# Antibody Fv substitutions at an interface with DnaC

The target was DNA replication protein DnaC from Bacteria candidate phyla, possibly a single domain of it.

Target sequence: MENALAKIKSNPVSAQVYERLVKELEKLGSYEVENKKTSLHIVHSRAFLGVHPRKHGILLNIVTSEPLENERLKKVERVSANRYHNEILVTTPSEIDEMLQGWLELAYSLTSN

Starting Fv, numbered sequentially along each chain: VH: QVQLQESGPGLVAPSQSLSITCTVSGFSLQQVIINWVRQPPGKGLEWLGMIYPLERTSYNSALKSRLSISKDNSKSQVFLKMNSLHTDDTARYYCARLYNNGLAYWGQGTTLTVSS VL: DIVLTQSPASLSASVGETVTITCRASGNIDNELAWYQQKQGKSPQLLVYSASKLADGVPSRFSGSGSGTQYSLKINSLQPEDFGSYYCQHVGSTPKTFGGGTKLEIK

Modelled complex:
């Protein structure tokens, strides 16, 4: 059975995007990776980012306490009173830009006690 | 309707300090990156610095010893402070919102004149 | 720090002509380049981001292109409202330096 990380690394497009994502995640602080069948969960106390393999890149699910507002978002879903899932497709490493970095910082900070 | 508006002292003496306020509306300041840019009279644009959602900052390396950017999310305000002013700091000062890979929303700017 | 060299510094052209403005970076900026238009007495306005993507509301006669260290802004069928100054900017990392600008005058 191929897990999500294996799917990401076997596709050159998603592998390059994922490599850039890891560089940005390392700037945030400590985290753990839960390698599931269909996705990665990036965890600091609880999951703050989902990473889903896609043919043309990766789909990120950024977890925030308020909905993000940007036209790049494919879906914004309230999943509980103070928890939003914000989905964004990333197809090139340069699409992990400073705006997205700011959102990753925000999501990470919300998992701190 | 995204709006940004700068306000500042207009005229300041050399060696004094500057504080310019950018007041924003139509979006949540806590989710966005705000940049500061200046333009001396008849000259081009010069990037000064920026502030991230969690208040991390980055500055123009030539000016960083004199610059400080901060914000107050509850007041929807971003602040630019600059110490040890020279006449060369005379310029129009803008705040702008980074959107994707470009400064898509700009204030009208406020003019600072540094003169005795 | 990335240095952007914009050329020409100024040009004159007639309505209906096509003009090209160039921006050369001192190192690879990986398409993380924006173009701005600034009319006299006004704030800059974003025309192009990510080297080639038009900002909302920008007429299709504007187009951006390039890669690596060489980038261009092309204005097809120049209109009277297109006169003013144009700036490129490296947006991918800090400092987010601007090019020196190009003043476009309509004959």
């Amino acid at each position: 059975m191929e897990n999500a990380l294996a799917k990401i690394k076997s596709n050159p497009v998603s592998a390059q995007v994922y490599e850039r994502l890891v560089k940005e995640l390392e700037k945030l602080g400590s985290y753990e990776v839960e390698n599931k069948k269909t996705s990665l969960h990036i965890v600091h106390s609880r999951a703050f980012l989902g990473v889903h393999p896609r043919k043309h890149g990766i789909l990120l699910n950024i977890v925030t306490s308020e909905p993000l507002e940007n036209e790049r978002l494919k879906k914004v879903e309230r999943v509980s009173a103070n928890r939003y899932h914000n989905e964004i497709l990333v197809t090139t490493p340069s699409e992990i830009d400073e705006m997205l970095q700011g959102w990753l910082e925000l999501a990470y900070s919300l998992t701190s006690n | 309707q995204v709006q940004l508006q700068e306000s500042g002292p207009g005229l300041v003496a050399p060696s004094q300090s500057l504080s310019i306020t950018c007041t924003v509306s139509g979006f949540s300041l806590q989710q966005v990156i705000i940049n500061w840019v200046r333009q001396p009279p008849g000259k081009g644009l010069e990037w000064l610095g920026m502030i991230y959602p969690l208040e991390r900052t980055s500055y123009n390396s030539a000016l960083k010893s004199r610059l400080s950017i901060s914000k107050d999310n509850s007041k929807s305000q971003v602040f630019l402070k600059m110490n040890s002013l020279h006449t060369d700091d005379t310029a129009r000062y803008y705040c702008a919102r980074l959107y994707n890979n470009g400064l898509a929303y700009w204030g009208q700017g406020t003019t600072l004149t540094v003169s005795s | 720090d990335i240095v952007l060299t914009q050329s020409p510094a100024s040009l004159s052209a007639s309505v209906g002509e096509t003009v090209t403005i160039t921006c050369r970076a001192s190192g690879n900026i990986d398409n993380e380049l924006a173009w701005y238009q600034q009319k006299q007495g006004k704030s800059p306005q974003l025309l192009v981001y990510s080297a080639s993507k038009l900002a909302d509301g920008v007429p299709s006669r504007f187009s951006g292109s390039g890669s690596g260290t060489q980038y261009s802004l092309k204005i097809n069928s120049l209109q009277p409202e297109d006169f003013g100054s144009y700036y490129c900017q490296h947006v991918g990392s800090t400092p987010k330096t601007f090019g020196g600008g190009t003043k476009l005058e309509i004959k």

Nothing was measured in a lab, so every structure and effect described here is a computed prediction.

## CDR-H3 and CDR-H2

The first candidate put arginine in place of heavy-chain Asn100, and predicted affinity decreased sharply. The asparagine had rested against target Arg72, whereas the variant could not be placed reliably on the target. A longer side chain may have crowded the site, and a positive charge beside Arg72 could have added repulsion.

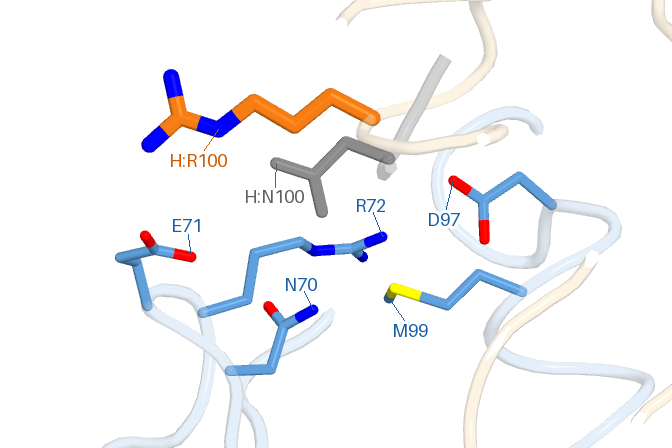
Arginine in place of heavy-chain Asn100 near target Asn70, Glu71 and Arg72, with the old side chain gray, the new one orange and target residues blue. Dashes in these pictures mark polar contacts in a single prediction; the text follows the consensus of the predictions, so the two can differ.

Tyrosine in place of heavy-chain Asn101 was strongly disfavored by the calculation. Asn101 had only grazed target Ser94 and Asp97, yet the substitution left no dependable binding geometry. Light contact apparently did not mean there was room for a ring.

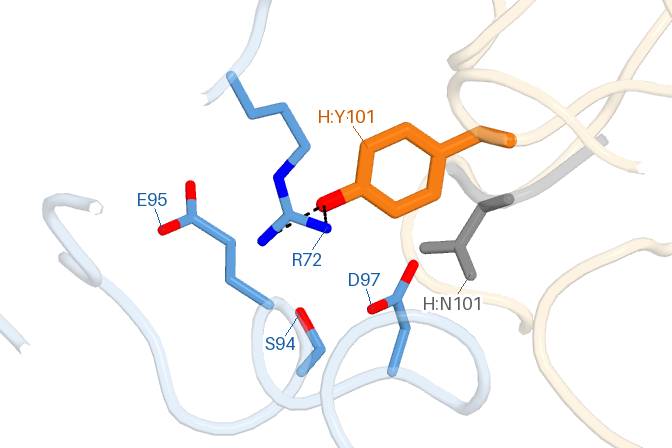
Tyrosine in place of heavy-chain Asn101, with target Arg72, Ser94, Glu95 and Asp97.

With aspartate in place of heavy-chain Leu54, the modelled interface deteriorated badly. This CDR-H2 leucine had lain against Glu105 and Leu106 on a target helix. The variant's placement was uncertain, but aspartate would both remove nonpolar surface and bring a negative charge close to Glu105.

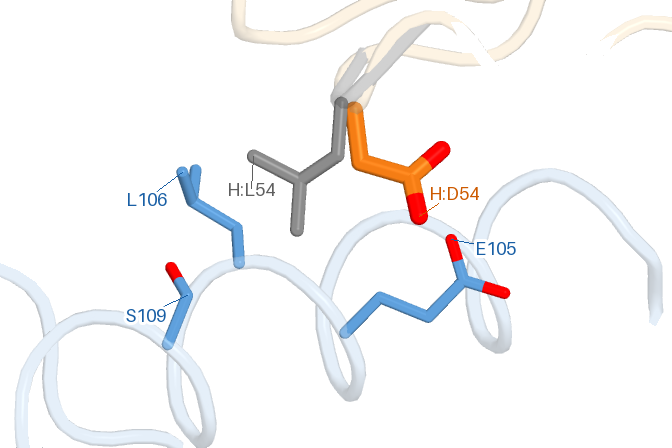
Aspartate in place of heavy-chain Leu54, laid onto the earlier design's pose beside target Glu105, Leu106 and Ser109.

Phenylalanine in place of heavy-chain Asn100 was predicted to destabilize the complex. The asparagine's contact with target Arg72 gave way to an unresolved binding mode. Since phenylalanine is neutral, charge repulsion could not be the whole story at this position, and bulk or the loss of the amide seemed a likelier common cause.

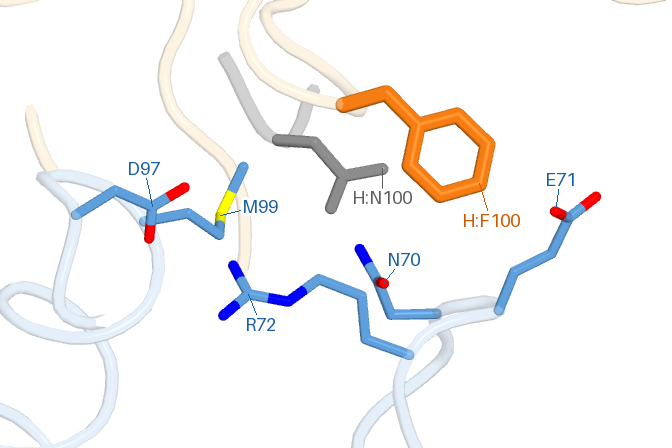
Phenylalanine in place of heavy-chain Asn100, with target Asn70, Glu71, Arg72, Asp97 and Met99.

## The light chain and CDR-H2

Valine in place of light-chain Asp56 left predicted affinity essentially unchanged, and the starting design remained the incumbent. The CDR-L2 aspartate had sat near the like-charged target Glu71, while valine made no consistent contact. Any repulsion was probably mild, as it often is where water screens the charges.

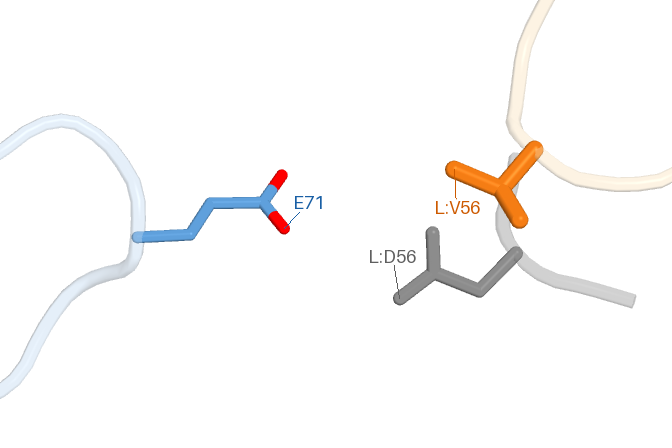
Valine in place of light-chain Asp56, with target Glu71.

Alanine in place of heavy-chain Pro53 caused a large decrease in predicted affinity. The proline had sat against target Gly102, and the alanine variant found no convincing position. Glycine leaves a shallow hollow on a helix that a proline ring can fill. Proline also restrains its own backbone, so either packing or loop shape may have suffered.

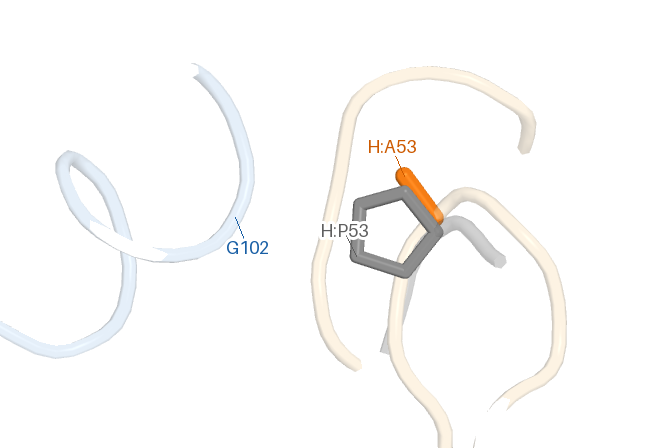
Alanine in place of heavy-chain Pro53, with target Gly102.

The calculation heavily disfavored serine in place of light-chain Lys96. From CDR-L3, the lysine had both pressed against target Glu98 and formed a salt bridge with it. Serine has neither that reach nor that charge, which plausibly explained why the variant could not be docked with confidence.

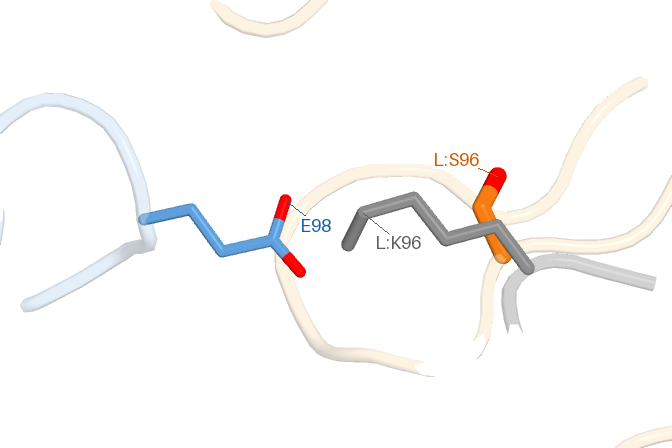
Serine in place of light-chain Lys96, with target Glu98.

Tryptophan in place of heavy-chain Tyr52 improved the modelled interface, and this candidate became the incumbent. Tyrosine had made a hydrogen bond to target Glu98, whereas tryptophan lay against both Glu98 and Gly102. Covering the exposed stretch of helix with a broader ring was apparently worth more than the hydrogen bond.

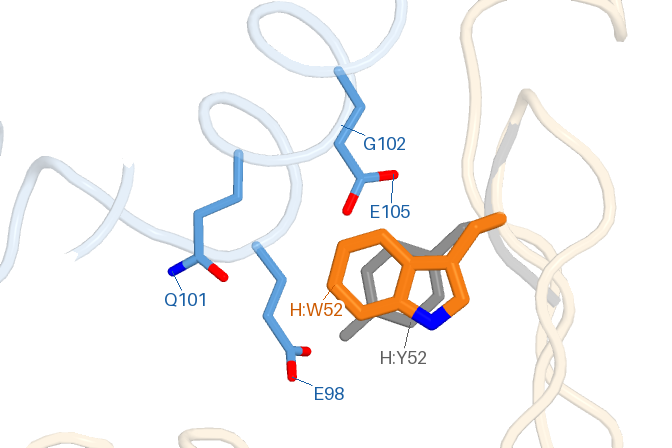
Tryptophan in place of heavy-chain Tyr52, with target Glu98, Gln101, Gly102 and Glu105.

## Polar side chains of the heavy-chain loops

On the Trp52 incumbent, arginine in place of heavy-chain Asn100 decreased predicted affinity. Here the asparagine had only brushed target Asn70, Arg72, Asp97 and Met99. Arginine formed a salt bridge with target Glu71, but heavy-chain Trp52 lost its packing on target Gly102. Accommodating the long side chain may have shifted the binder at a cost the new ion pair could not repay.

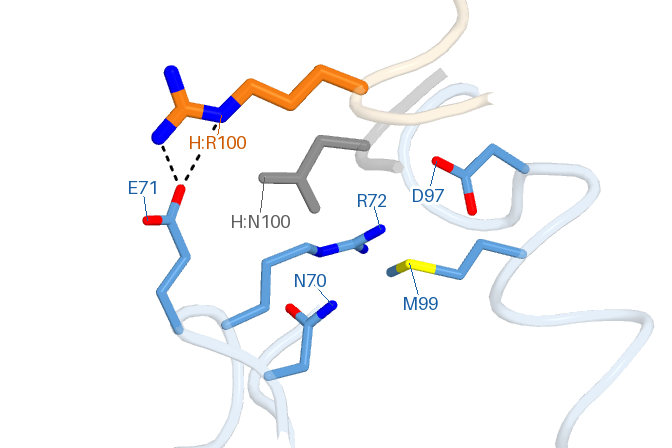
Arginine in place of heavy-chain Asn100, with target Asn70, Glu71, Arg72, Asp97 and Met99.

Leucine in place of heavy-chain Arg56 was predicted to destabilize the complex severely. The arginine had made a salt bridge with target Glu105, and no trustworthy arrangement emerged without it. Leucine cannot pair with a carboxylate, so the result suggested that this CDR-H2 charge was an anchor.

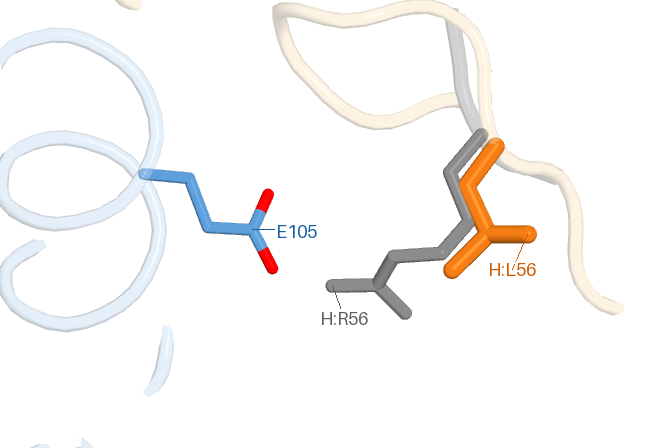
Leucine in place of heavy-chain Arg56, laid onto the earlier design's pose beside target Glu105.

Predicted affinity also fell steeply with arginine in place of heavy-chain Gln31. This CDR-H1 glutamine had hydrogen-bonded to the backbone of target Pro67 and Glu69, rested on Leu68, and bonded to Trp103 through its own backbone. The variant's position was unclear. Although the target loop is acidic, backbone hydrogen bonds demand close geometric matching, which the longer arginine probably could not provide.

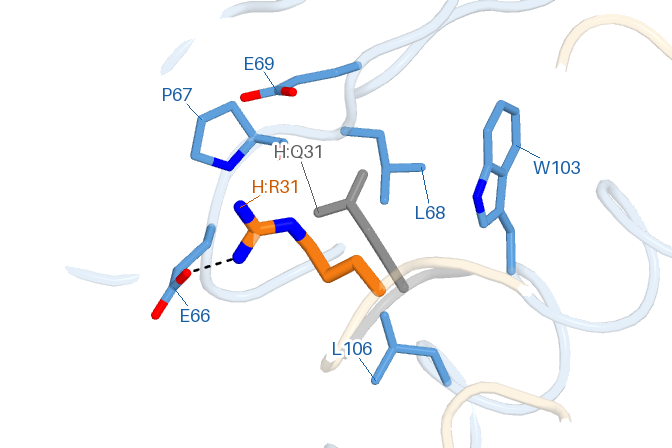
Arginine in place of heavy-chain Gln31, with target Glu66, Pro67, Leu68, Glu69, Trp103 and Leu106.

## CDR-H1 and CDR-L1

Tyrosine in place of heavy-chain Ser28 was favored by the calculation and joined Trp52 in the incumbent. Serine had scarcely reached target Glu66, while tyrosine packed against Glu66 and Pro67. Heavy-chain Gln31 also gained a hydrogen bond to the backbone of target Glu66 and contact with Leu106, and heavy-chain Tyr99 settled against target Glu71. Aromatic rings pair well with proline, and this one may have helped seat the neighboring loops.

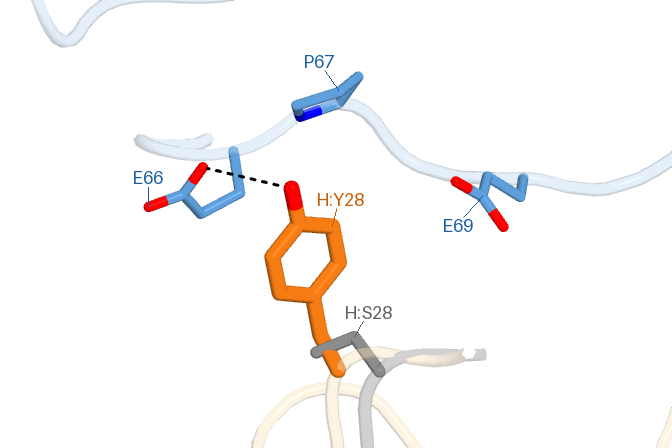
Tyrosine in place of heavy-chain Ser28, with target Glu66, Pro67 and Glu69.

The modelled interface deteriorated with threonine in place of light-chain Glu32. Glu32 had touched target Ser94 in the starting design but had no persistent contact in the incumbent, and neither did threonine. Elsewhere, heavy-chain Asn101 gained packing on target Asp97, and light-chain Lys53 formed a salt bridge with target Glu95. These contacts did not explain the decline.

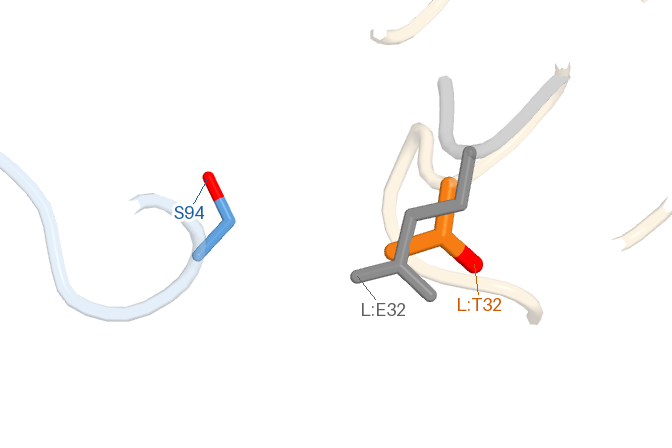
Threonine in place of light-chain Glu32, with target Ser94.

## CDR-H3 and its CDR-H2 neighbor

With Tyr28 and Trp52 both present, arginine in place of heavy-chain Asn100 was strongly disfavored by the calculation. The asparagine now hydrogen-bonded to target Asn70 and Glu71, whereas arginine merely skimmed Glu71, Arg72 and Asp97.

CDR-H1 contacts changed too. Heavy-chain Tyr28 moved from target Glu66 to Glu69, and heavy-chain Gln31 traded its hold on the Glu66 backbone and Leu106 for hydrogen bonds with the Glu69 backbone and Trp103. The larger residue seemed to disturb the fit well beyond its own site.

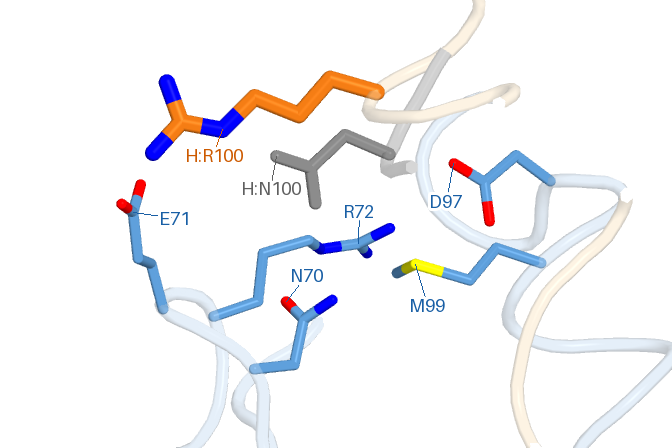
Arginine in place of heavy-chain Asn100, with target Asn70, Glu71, Arg72, Asp97 and Met99.

On the same incumbent, tyrosine in place of heavy-chain Asn101 greatly decreased predicted affinity. The ring packed on target Asp97, which asparagine had hardly reached. However, heavy-chain Gln31 lost the target's Glu66 backbone and Leu106, and heavy-chain Trp52 lost target Gln101. New contacts from heavy-chain Tyr28, Gln30 and Gln31 to target Glu69, Glu66 and Trp103, respectively, did not compensate. The ring may have acted as a wedge.

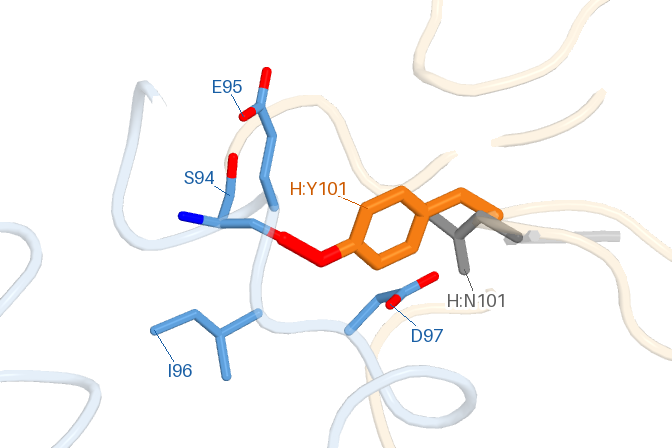
Tyrosine in place of heavy-chain Asn101, with target Ser94, Glu95, Ile96 and Asp97.

Tryptophan in place of heavy-chain Leu98 was predicted to destabilize the complex substantially. Both side chains made only glancing contact with target Glu98 and Met99, so the added bulk bought no packing. Heavy-chain Asn100 lost its hydrogen bond to target Asn70, and heavy-chain Gln31 left target Leu106, although it gained Trp103 and heavy-chain Tyr28 gained target Glu69. The large ring perhaps distorted CDR-H3.

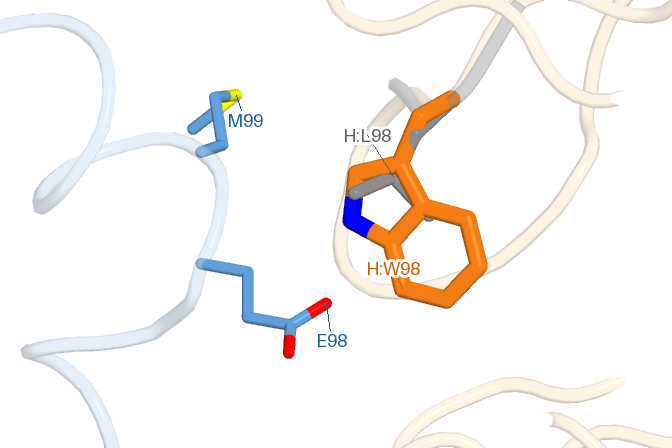
Tryptophan in place of heavy-chain Leu98, with target Glu98 and Met99.

Histidine in place of heavy-chain Arg56 decreased predicted affinity. It packed against target Glu105 and hydrogen-bonded to it, but the salt bridge was gone. Histidine is mostly uncharged at neutral pH, so this result, together with the leucine candidate, suggested that a polar contact could only partly replace the positive charge.

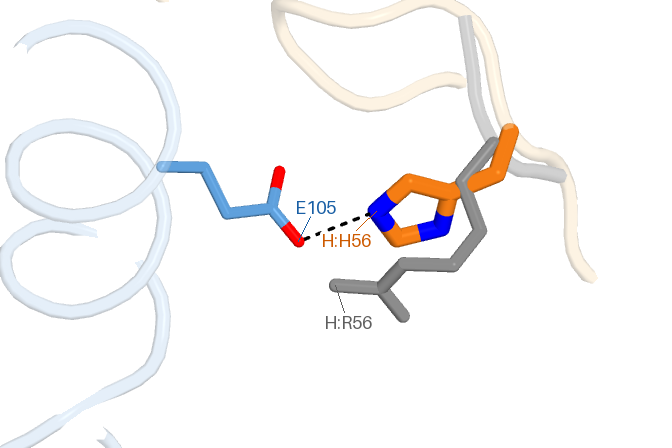
Histidine in place of heavy-chain Arg56, with target Glu105.

With tyrosine in place of heavy-chain Asn100, the modelled interface deteriorated sharply. The hydrogen bonds to target Asn70 and Glu71 disappeared, leaving only a faint contact with Asp97. Heavy-chain Tyr28 and Gln31 rearranged as they had with arginine, giving up target Glu66 and Leu106 for Glu69 and Trp103. That such different side chains caused the same shift pointed to a site suited to a small amide.

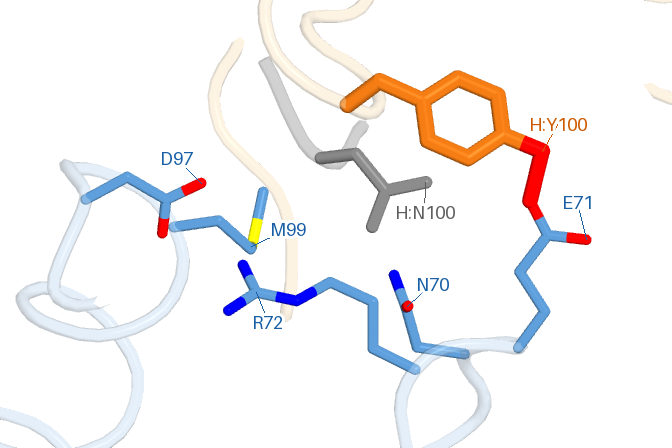
Tyrosine in place of heavy-chain Asn100, with target Asn70, Glu71, Arg72, Asp97 and Met99.

## The interface as a whole

The best design carried two heavy-chain substitutions, tryptophan in place of Tyr52 and tyrosine in place of Ser28. The calculation favored it strongly over the start, though its predicted interface was only moderately confident.

Final Fv: VH: QVQLQESGPGLVAPSQSLSITCTVSGFYLQQVIINWVRQPPGKGLEWLGMIWPLERTSYNSALKSRLSISKDNSKSQVFLKMNSLHTDDTARYYCARLYNNGLAYWGQGTTLTVSS VL: DIVLTQSPASLSASVGETVTITCRASGNIDNELAWYQQKQGKSPQLLVYSASKLADGVPSRFSGSGSGTQYSLKINSLQPEDFGSYYCQHVGSTPKTFGGGTKLEIK

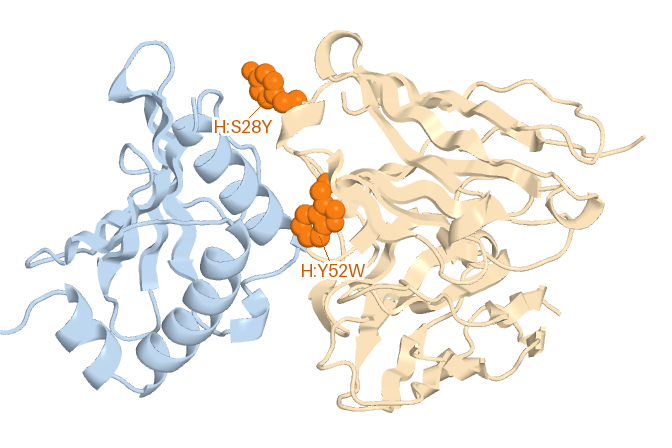
The whole final complex, with the target pale blue, the binder pale orange and the side chains that differ from the start as orange spheres.

Along the target helix, the predictions favored close packing flanked by positive charges. Heavy-chain Trp52 covered target Glu98, Gln101 and Gly102, with Pro53 also on Gly102 and the nonpolar Leu54 against target Glu105 and Ser109. Light-chain Lys96 and heavy-chain Arg56 formed salt bridges with target Glu98 and Glu105, respectively.

At the target loop from Glu66 to Arg72, the predictions favored an aromatic ring at heavy-chain position 28 and amides at heavy-chain positions 31 and 100. Heavy-chain Tyr99 also contacted this loop, and Ile33 rested on target Glu98, but neither was varied.

The predictions argued against neutralizing either salt-bridge partner, and, in the heavy chain, against an acid at position 54, alanine at 53, or larger residues at 31, 98, 100 and 101. Threonine at light-chain position 32 was also disfavored, for unclear reasons. Even on this acidic surface, added arginine never helped. Larger side chains were favored only where they added packing while the surrounding interface held together.